Biochemist: What is the target, and where does the antibody meet it?

Structural biologist: It is a bacterial calcium-binding protein, or possibly one domain of it. The site spans helices and loops, with many acidic side chains around hydrophobic patches.

Biochemist: Here is the target: MGMLGKAELEAMIDEATVDAYNEDEQLTGLLTMLQENLDVPFTTAVLGVEVTVRGVDLTPGGQIVALCSRGSIRQSIEILELPLPTPAPEGAEWIDAYRHWAG

The starting Fv is: VH: QVQLVQSGAEVKKPGSSVKVSCKASGGSFIIYPLSWVRQAPGQGLEYLGWIKAIFDRTKYNEKFKGRVTITADKSTSTAYMELSSLRSEDTAVYYCARLLGTGPYSPRRFAYWGQGTMVTVSS VL: DVVMTQSPLSLPVTLGQPASISCRSSQSLDDGSGNTRFYWFQQRPGQSPRRLIYKVSNRDSGVPDRFSGSGSGTDFTLKISRVEAEDVGVYYCMQRLQGLYTFGQGTKLEIK

Predicted starting complex, target first:
Amino acid sequence: MGMLGKAELEAMIDEATVDAYNEDEQLTGLLTMLQENLDVPFTTAVLGVEVTVRGVDLTPGGQIVALCSRGSIRQSIEILELPLPTPAPEGAEWIDAYRHWAG
Amino acid sequence: QVQLVQSGAEVKKPGSSVKVSCKASGGSFIIYPLSWVRQAPGQGLEYLGWIKAIFDRTKYNEKFKGRVTITADKSTSTAYMELSSLRSEDTAVYYCARLLGTGPYSPRRFAYWGQGTMVTVSS
Amino acid sequence: DVVMTQSPLSLPVTLGQPASISCRSSQSLDDGSGNTRFYWFQQRPGQSPRRLIYKVSNRDSGVPDRFSGSGSGTDFTLKISRVEAEDVGVYYCMQRLQGLYTFGQGTKLEIK
């Protein structure tokens, strides 16, 4: 969190959700910002295993997930649970905004 | 309404530097990357780099590494692009642009381009 | 670096006839979710460019429905179903995978 304060995160959320009338529409707005701004592909380690994040998507249950792969294996991981590499990919500030919105 | 307004045309000698400004009005210039793109006469678009003003973080096209510097002043919502060691082939119209803005629930869904700044490098 | 290659580079068209512009990327732009970071821009004579299409096939506000975009992977197409005089200009594709933006060379559309 260290670089962004509450006011900055709320400004990002406001930008993402201006035309949204409910939580589902707000979530779609935040998903859109992640899809547009998060720099993919990038690699990260999950429990010591290197995976490639290729994009983000929304589950039917309303979770934003990272689309991960390793070779031919594909798996979705909730974006808020995804370990990020150092340095973080460009656009990762939108993960922080999503975390703030979700509470 | 969101606008990107650039500084006026410049005539420069080879070996000098130019600094072009881009003022954003009515919009969230700080949140989105602000890009710089140039176009030599009769030629296509060439990407220079971007700045995310919220982090004061930049990324440059490697072709221009060491010659281009992009900065921003958050208090005035103004970005600057400086190109040094000018050559005649740097003669171009220089644009600032917000190239992103997508999706039905994303505010400012439109891309915006400045009006362009003609930079002429001649002896 | 991702290279974007447009074809044709020059496109003379009779008014009212269809036009088609191809753009090929040197790498797949697929992200596995269908949210492909591929865009079309139009530059009319003497004007700044404007975005026509975002995410392959979505028209920006105010873009006539005679413009359509399609494609996936490495191959993308912009179509104009019936060319009008106001469509004269140069059309650029752009991608933004891997943190930098690259444009195609441009396709100059002219009326015969």
């Amino acid at each position: 969190m260290g670089m962004l304060g509450k006011a900055e995160l709320e400004a990002m959320i406001d930008e993402a959700t201006v035309d949204a009338y409910n939580e589902d529409e707000q979530l779609t707005g935040l998903l859109t910002m992640l899809q547009e701004n998060l720099d993919v592909p990038f690699t990260t380690a999950v429990l010591g295993v290197e995976v490639t994040v290729r994009g983000v998507d929304l589950t039917p249950g309303g979770q934003i997930v990272a689309l991960c792969s390793r070779g031919s294996i594909r798996q979705s991981i909730e974006i808020l649970e995804l370990p990020l590499p150092t340095p973080a990919p460009e656009g990762a500030e939108w993960i922080d905004a999503y975390r703030h919105w979700a509470g | 309404q969101v606008q990107l307004v650039q500084s006026g045309a410049e005539v420069k000698k080879p070996g000098s530097s130019v600094k072009v400004s881009c003022k954003a009005s009515g919009g969230s210039f700080i949140i989105y990357p602000l890009s710089w793109v140039r176009q030599a006469p009769g030629q296509g678009l060439e990407y220079l780099g971007w700045i995310k003003a919220i982090f004061d973080r930049t990324k440059y096209n490697e072709k221009f590494k060491g010659r281009v510097t992009i900065t921003a002043d958050k208090s005035t919502s103004t970005a600057y692009m400086e190109l040094s060691s000018l050559r005649s082939e740097d003669t171009a119209v220089y644009y600032c642009a917000r190239l992103l803005g997508t999706g039905p629930y994303s505010p400012r869904r439109f891309a915006y381009w400045g009006q362009g700044t003609m930079v002429t490098v001649s002896s | 670096d991702v290279v974007m290659t447009q074809s044709p580079l020059s496109l003379p068209v009779t008014l009212g006839q269809p036009a088609s512009i191809s753009c090929r990327s040197s790498q797949s732009l697929d992200d596995g979710s269908g949210n492909t970071r591929f865009y079309w821009f139009q530059q009319r004579p003497g004007q700044s460019p404007r975005r026509l299409i975002y995410k392959v096939s979505n028209r920006d506000s105010g873009v006539p429905d005679r413009f359509s975009g399609s494609g996936s992977g490495t191959d993308f197409t912009l179509k104009i179903s019936r060319v009008e005089a106001e469509d004269v200009g140069v059309y650029y594709c752009m991608q933004r995978l891997q943190g930098l933006y690259t444009f195609g060379q441009g396709t100059k559309l002219e009326i015969k």

Structural biologist: Numbering runs sequentially along each chain. Antibody residues carry VH or VL, and the rest are the target's. Every structure and outcome here is computed; none is measured.

Biochemist: What happens with VH G103A in CDR-H3 and VL G99P in CDR-L3?

Structural biologist: That mutant ranks far worse, with no reliable binding pose. In the parent, VH G103 grazes T32, and the VL G99 backbone hydrogen-bonds to D39. Proline lacks an amide hydrogen and may break that bond, but neither replacement is tested alone.

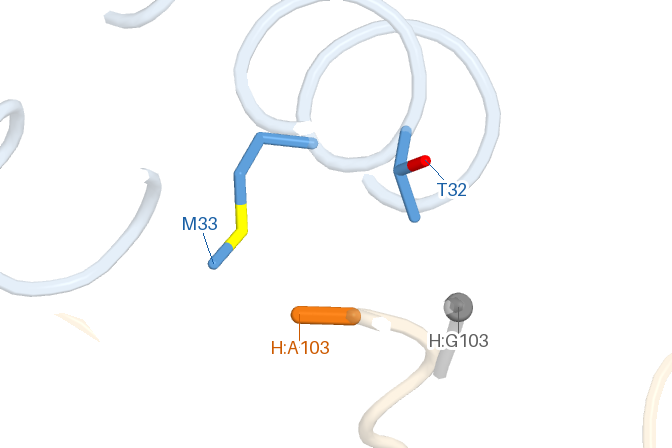
VH G103A overlaid on the parent's pose near target T32 and M33, with the old side chain gray, the new orange and target residues blue. Each close-up shows one of several predicted models, with close polar atoms joined by dashes; the discussion ignores those that don't recur across predictions.

Biochemist: And VH G103L by itself?

Structural biologist: It is expected to enhance affinity and becomes the parent. Where glycine hardly reaches T32, leucine rests against A16, G29, T32 and M33, apparently filling a largely nonpolar hollow between helices.

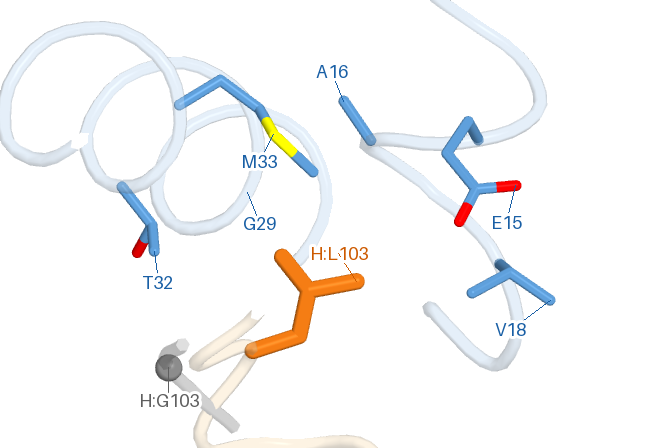
VH G103L among target A16, G29, T32 and M33.

Biochemist: What about VH I54N in CDR-H2 with VL R37W in CDR-L1?

Structural biologist: The ranking is about level, so the parent stays. Asparagine gives up isoleucine's packing against L4 and E8. Tryptophan trades arginine's hydrogen bonds to the Q35 and L38 backbone for packing against Q35 and E36. Elsewhere, VH R98 gains a salt bridge to E15 while VL G99 loses its D39 bond. Gains and losses may cancel.

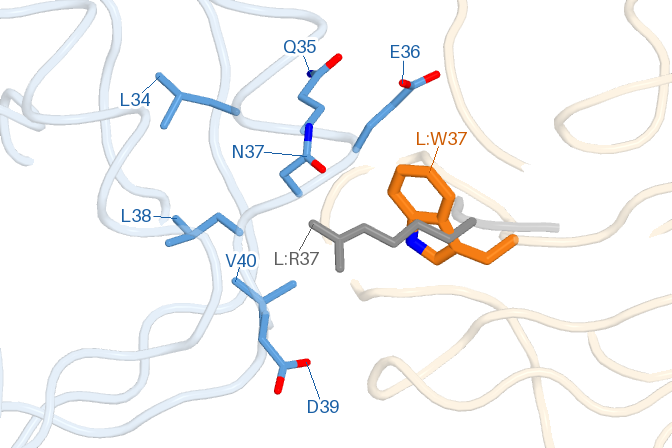
VL R37W beside target Q35, E36 and L38.

Biochemist: How does VH Y105W in CDR-H3 fare?

Structural biologist: Predicted affinity is essentially unchanged, and tyrosine stays. Tyrosine lies against D19 and E25; tryptophan covers D19, A20, T28 and G29 and hydrogen-bonds to the V18 backbone. The broader contact brings no evident benefit.

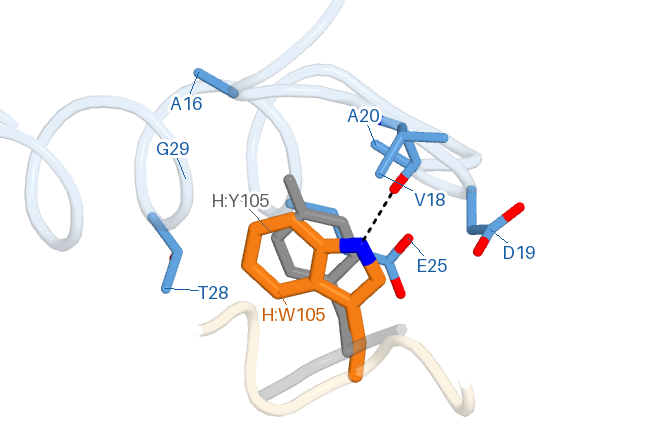
VH Y105W near target V18, D19, A20 and E25.

Biochemist: And VH K52S in CDR-H2?

Structural biologist: It is a far poorer predicted binder, with no dependable placement on the target. Lysine forms salt bridges with E90 and E93, which short, neutral serine cannot reproduce.

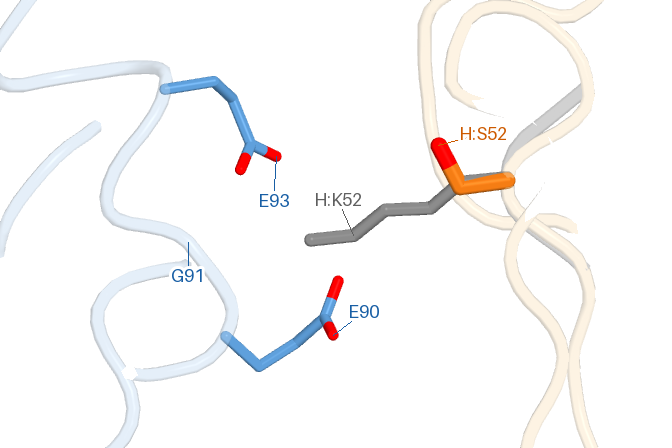
VH K52S overlaid on the parent's pose by target E90, G91 and E93.

Biochemist: What does VH I54K do?

Structural biologist: It ranks far worse, and its pose is uncertain. Isoleucine packs against L4 and E8. Asparagine is tolerated in the earlier pair, so lysine's charge or length may matter more than the lost packing.

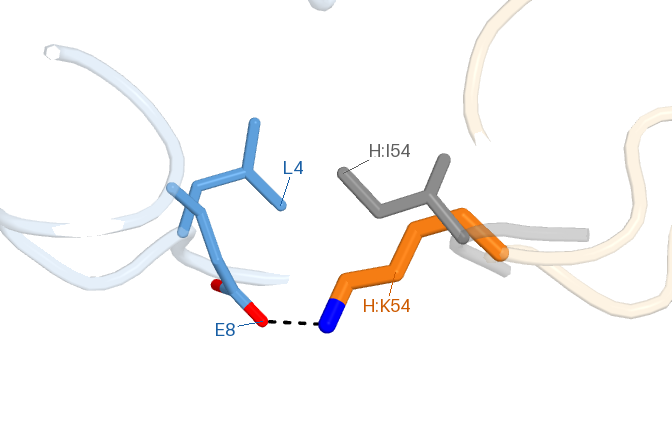
VH I54K beside target L4 and E8.

Biochemist: Back in CDR-H3, what about VH P104N?

Structural biologist: This is expected to reduce affinity sharply. Proline sits against T28, whereas the mutant has no convincing pose. The rigid ring probably also shapes the loop for its neighbors.

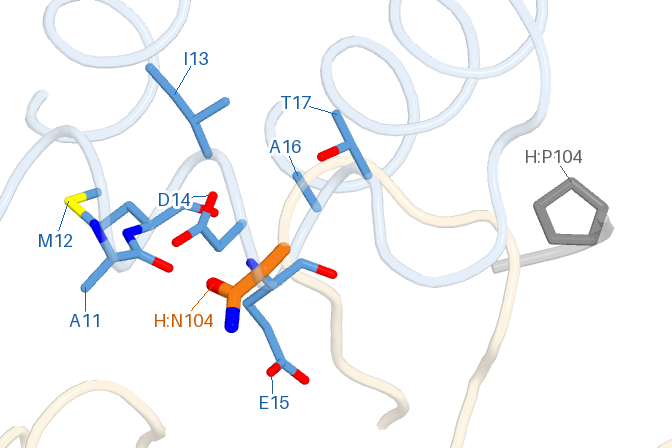
VH P104N overlaid on the parent's pose, with target A11 through T17.

Biochemist: And VH K52N with VH R108M in CDR-H3?

Structural biologist: Together they rank far worse, with no trustworthy pose. VH R108 only brushes V18, while VH K52 bridges E90 and E93. Given the serine mutant, losing lysine could suffice, though methionine may contribute.

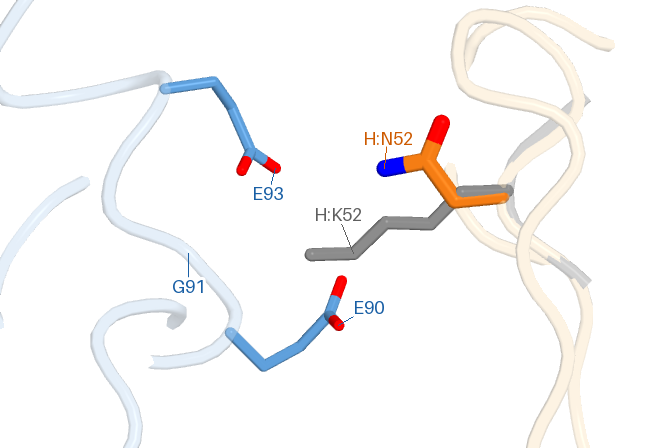
VH K52N overlaid on the parent's pose near target E90 and E93.

Biochemist: What of VH R98Y in CDR-H3 with VL G32P in CDR-L1?

Structural biologist: That is a much poorer predicted binder, which cannot be placed reliably. VH R98 just reaches E15, and VL G32 just reaches R54, so direct contacts explain little. Altered loop shape or lost positive charge might be responsible.

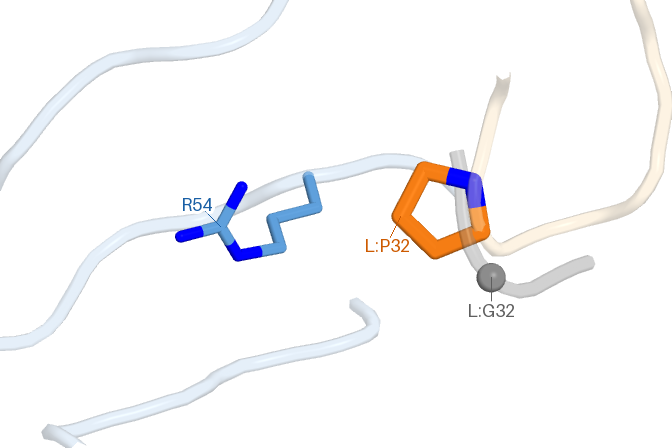
VL G32P near target R54.

Biochemist: How about VH S106D in CDR-H3?

Structural biologist: It ranks worse. Serine lightly touches V18 and D19. Aspartate packs against V18 but brings negative charge close to E15 and D19, which probably repel it.

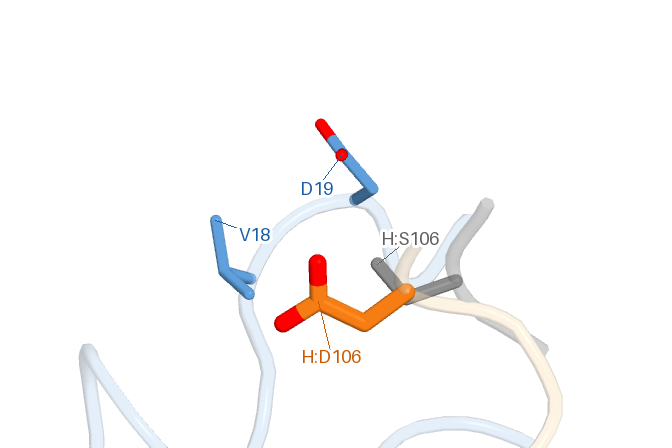
VH S106D beside target V18 and D19.

Biochemist: And VH P33A in CDR-H1?

Structural biologist: It ranks better and becomes the parent. Proline skims N37, and alanine makes no consistent contact. Elsewhere, VH Y105 gains a hydrogen bond to the V18 backbone and VH R108 meets D19, while VH T102 loses E36 and VH L103 loses T32. The benefit seems indirect, perhaps from CDR-H3 settling differently.

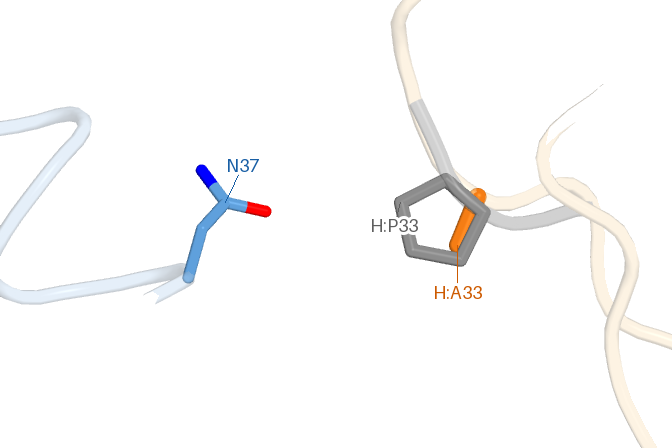
VH P33A near target N37.

Biochemist: What about VH I31V in CDR-H1 with VL G99S?

Structural biologist: The pair gives a better predicted binder, and both carry forward. Valine keeps isoleucine's contacts with A11, M12 and W94 and adds E15. VL G99 scarcely contacts D39 in this parent, whereas serine hydrogen-bonds to it through both backbone and side chain. Either replacement could supply the gain.

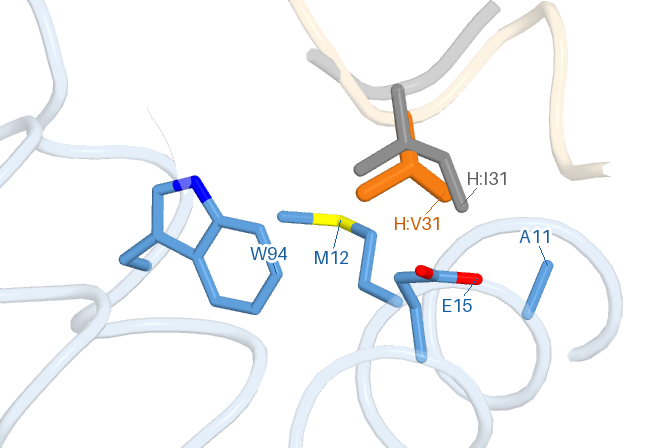
VH I31V among target A11, M12, E15 and W94.

Biochemist: And VH S28G with VH I30L, both in CDR-H1?

Structural biologist: They rank about even with the parent and are dropped. Glycine turns serine's faint E15 contact into a backbone hydrogen bond, but VH Y32 loses its own bond to E15, perhaps offsetting it. Leucine loses only isoleucine's marginal touch on A11.

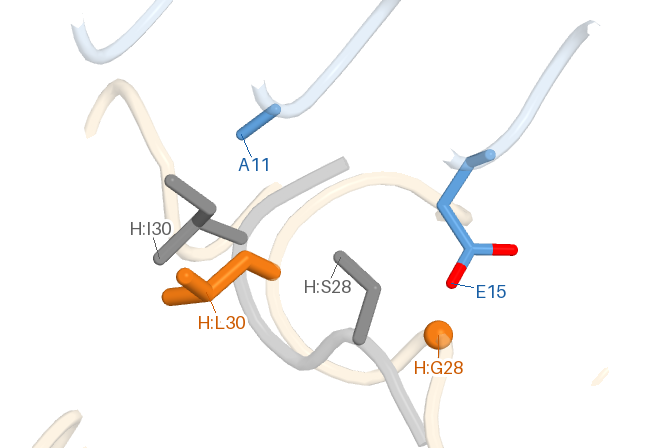
VH S28G and VH I30L near target A11 and E15.

Biochemist: What does VL S99R do?

Structural biologist: It is expected to reduce affinity greatly. Arginine forms a salt bridge with D39 but forfeits serine's hydrogen bonds, and VL R37 loses its own D39 bridge. The VH Y32 bond to E15 and VH P104 packing against T32 also go, although VH R98 gains a bridge to E15. Despite its complementary charge, the long side chain seems to unsettle the interface.

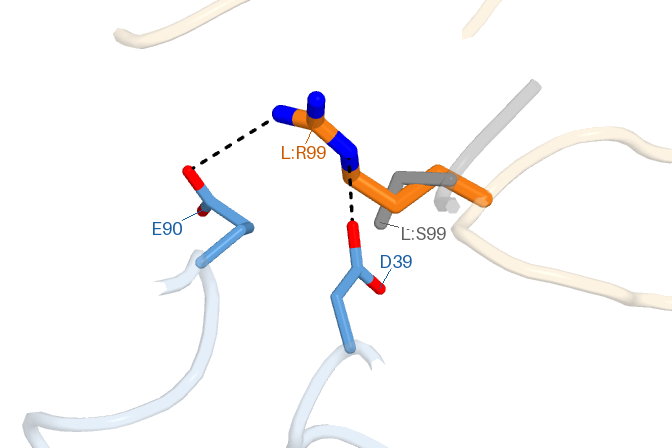
VL S99R with target D39 and E90.

Biochemist: How does VH Y105W fare on the current parent?

Structural biologist: Here it ranks worse. Tyrosine now hydrogen-bonds to the backbone of A16 and V18 and packs from D19 and A20 across to E25, T28 and G29. Tryptophan keeps that packing but loses the A16 bond, and VH P104 loses T32. With tyrosine better seated, there is apparently more to lose.

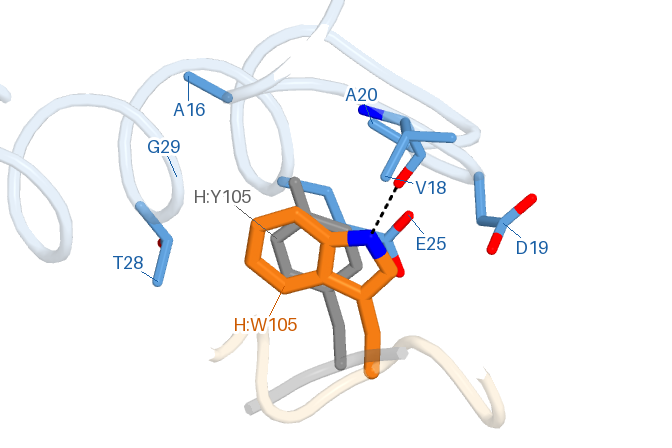
VH Y105W near target A16, V18, D19 and T28.

Biochemist: And VH F55L in CDR-H2 with VL G32E?

Structural biologist: This mutant ranks better, and both replacements stay. Leucine retains phenylalanine's packing against L4 and E93. Glutamate forms a salt bridge with R74, where glycine has no lasting contact. That bridge is a plausible cause, though no mutant isolates it.

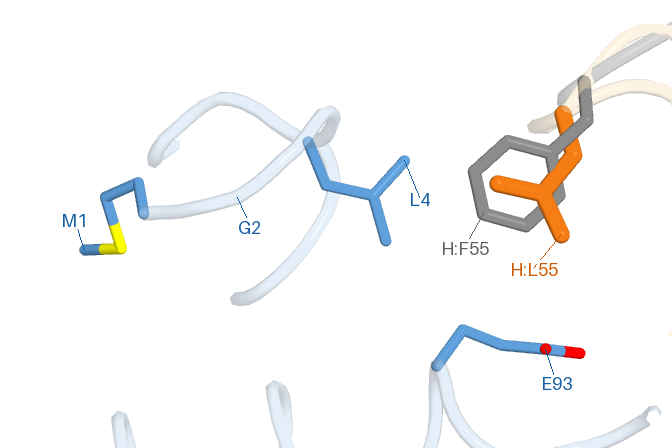
VH F55L beside target L4 and E93.

Biochemist: Which design is best overall?

Structural biologist: That one, carrying VH I31V, VH P33A, VH F55L, VH G103L, VL G32E and VL G99S. It ranks far better than the start, with a confidently predicted interface: VH: QVQLVQSGAEVKKPGSSVKVSCKASGGSFIVYALSWVRQAPGQGLEYLGWIKAILDRTKYNEKFKGRVTITADKSTSTAYMELSSLRSEDTAVYYCARLLGTLPYSPRRFAYWGQGTMVTVSS VL: DVVMTQSPLSLPVTLGQPASISCRSSQSLDDESGNTRFYWFQQRPGQSPRRLIYKVSNRDSGVPDRFSGSGSGTDFTLKISRVEAEDVGVYYCMQRLQSLYTFGQGTKLEIK

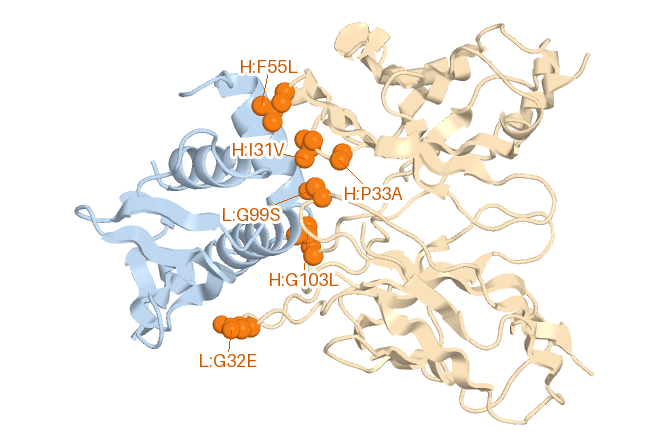
The final complex, with the target pale blue, the binder pale orange and side chains that differ from the start as orange spheres.

Biochemist: So what does this target want from a binder?

Structural biologist: The predictions favor a closely fitted CDR-H3: leucine at VH 103 between the helices, proline at VH 104, and tyrosine at VH 105 bonding to target backbone, with alanine at VH 33 apparently helping indirectly. They also favor lysine at VH 52 facing E90 and E93. With less certainty, they support aliphatic side chains at VH 31, 54 and 55 around L4 and M12, serine at VL 99 for D39, and glutamate at VL 32 for R74.

They argue against aspartate at VH 106 beside the acidic patch, and against losing VH K52 or VH P104. Positive charge also needs to fit: even on this acidic target, lysine at VH 54 and arginine at VL 99 are strongly disfavored.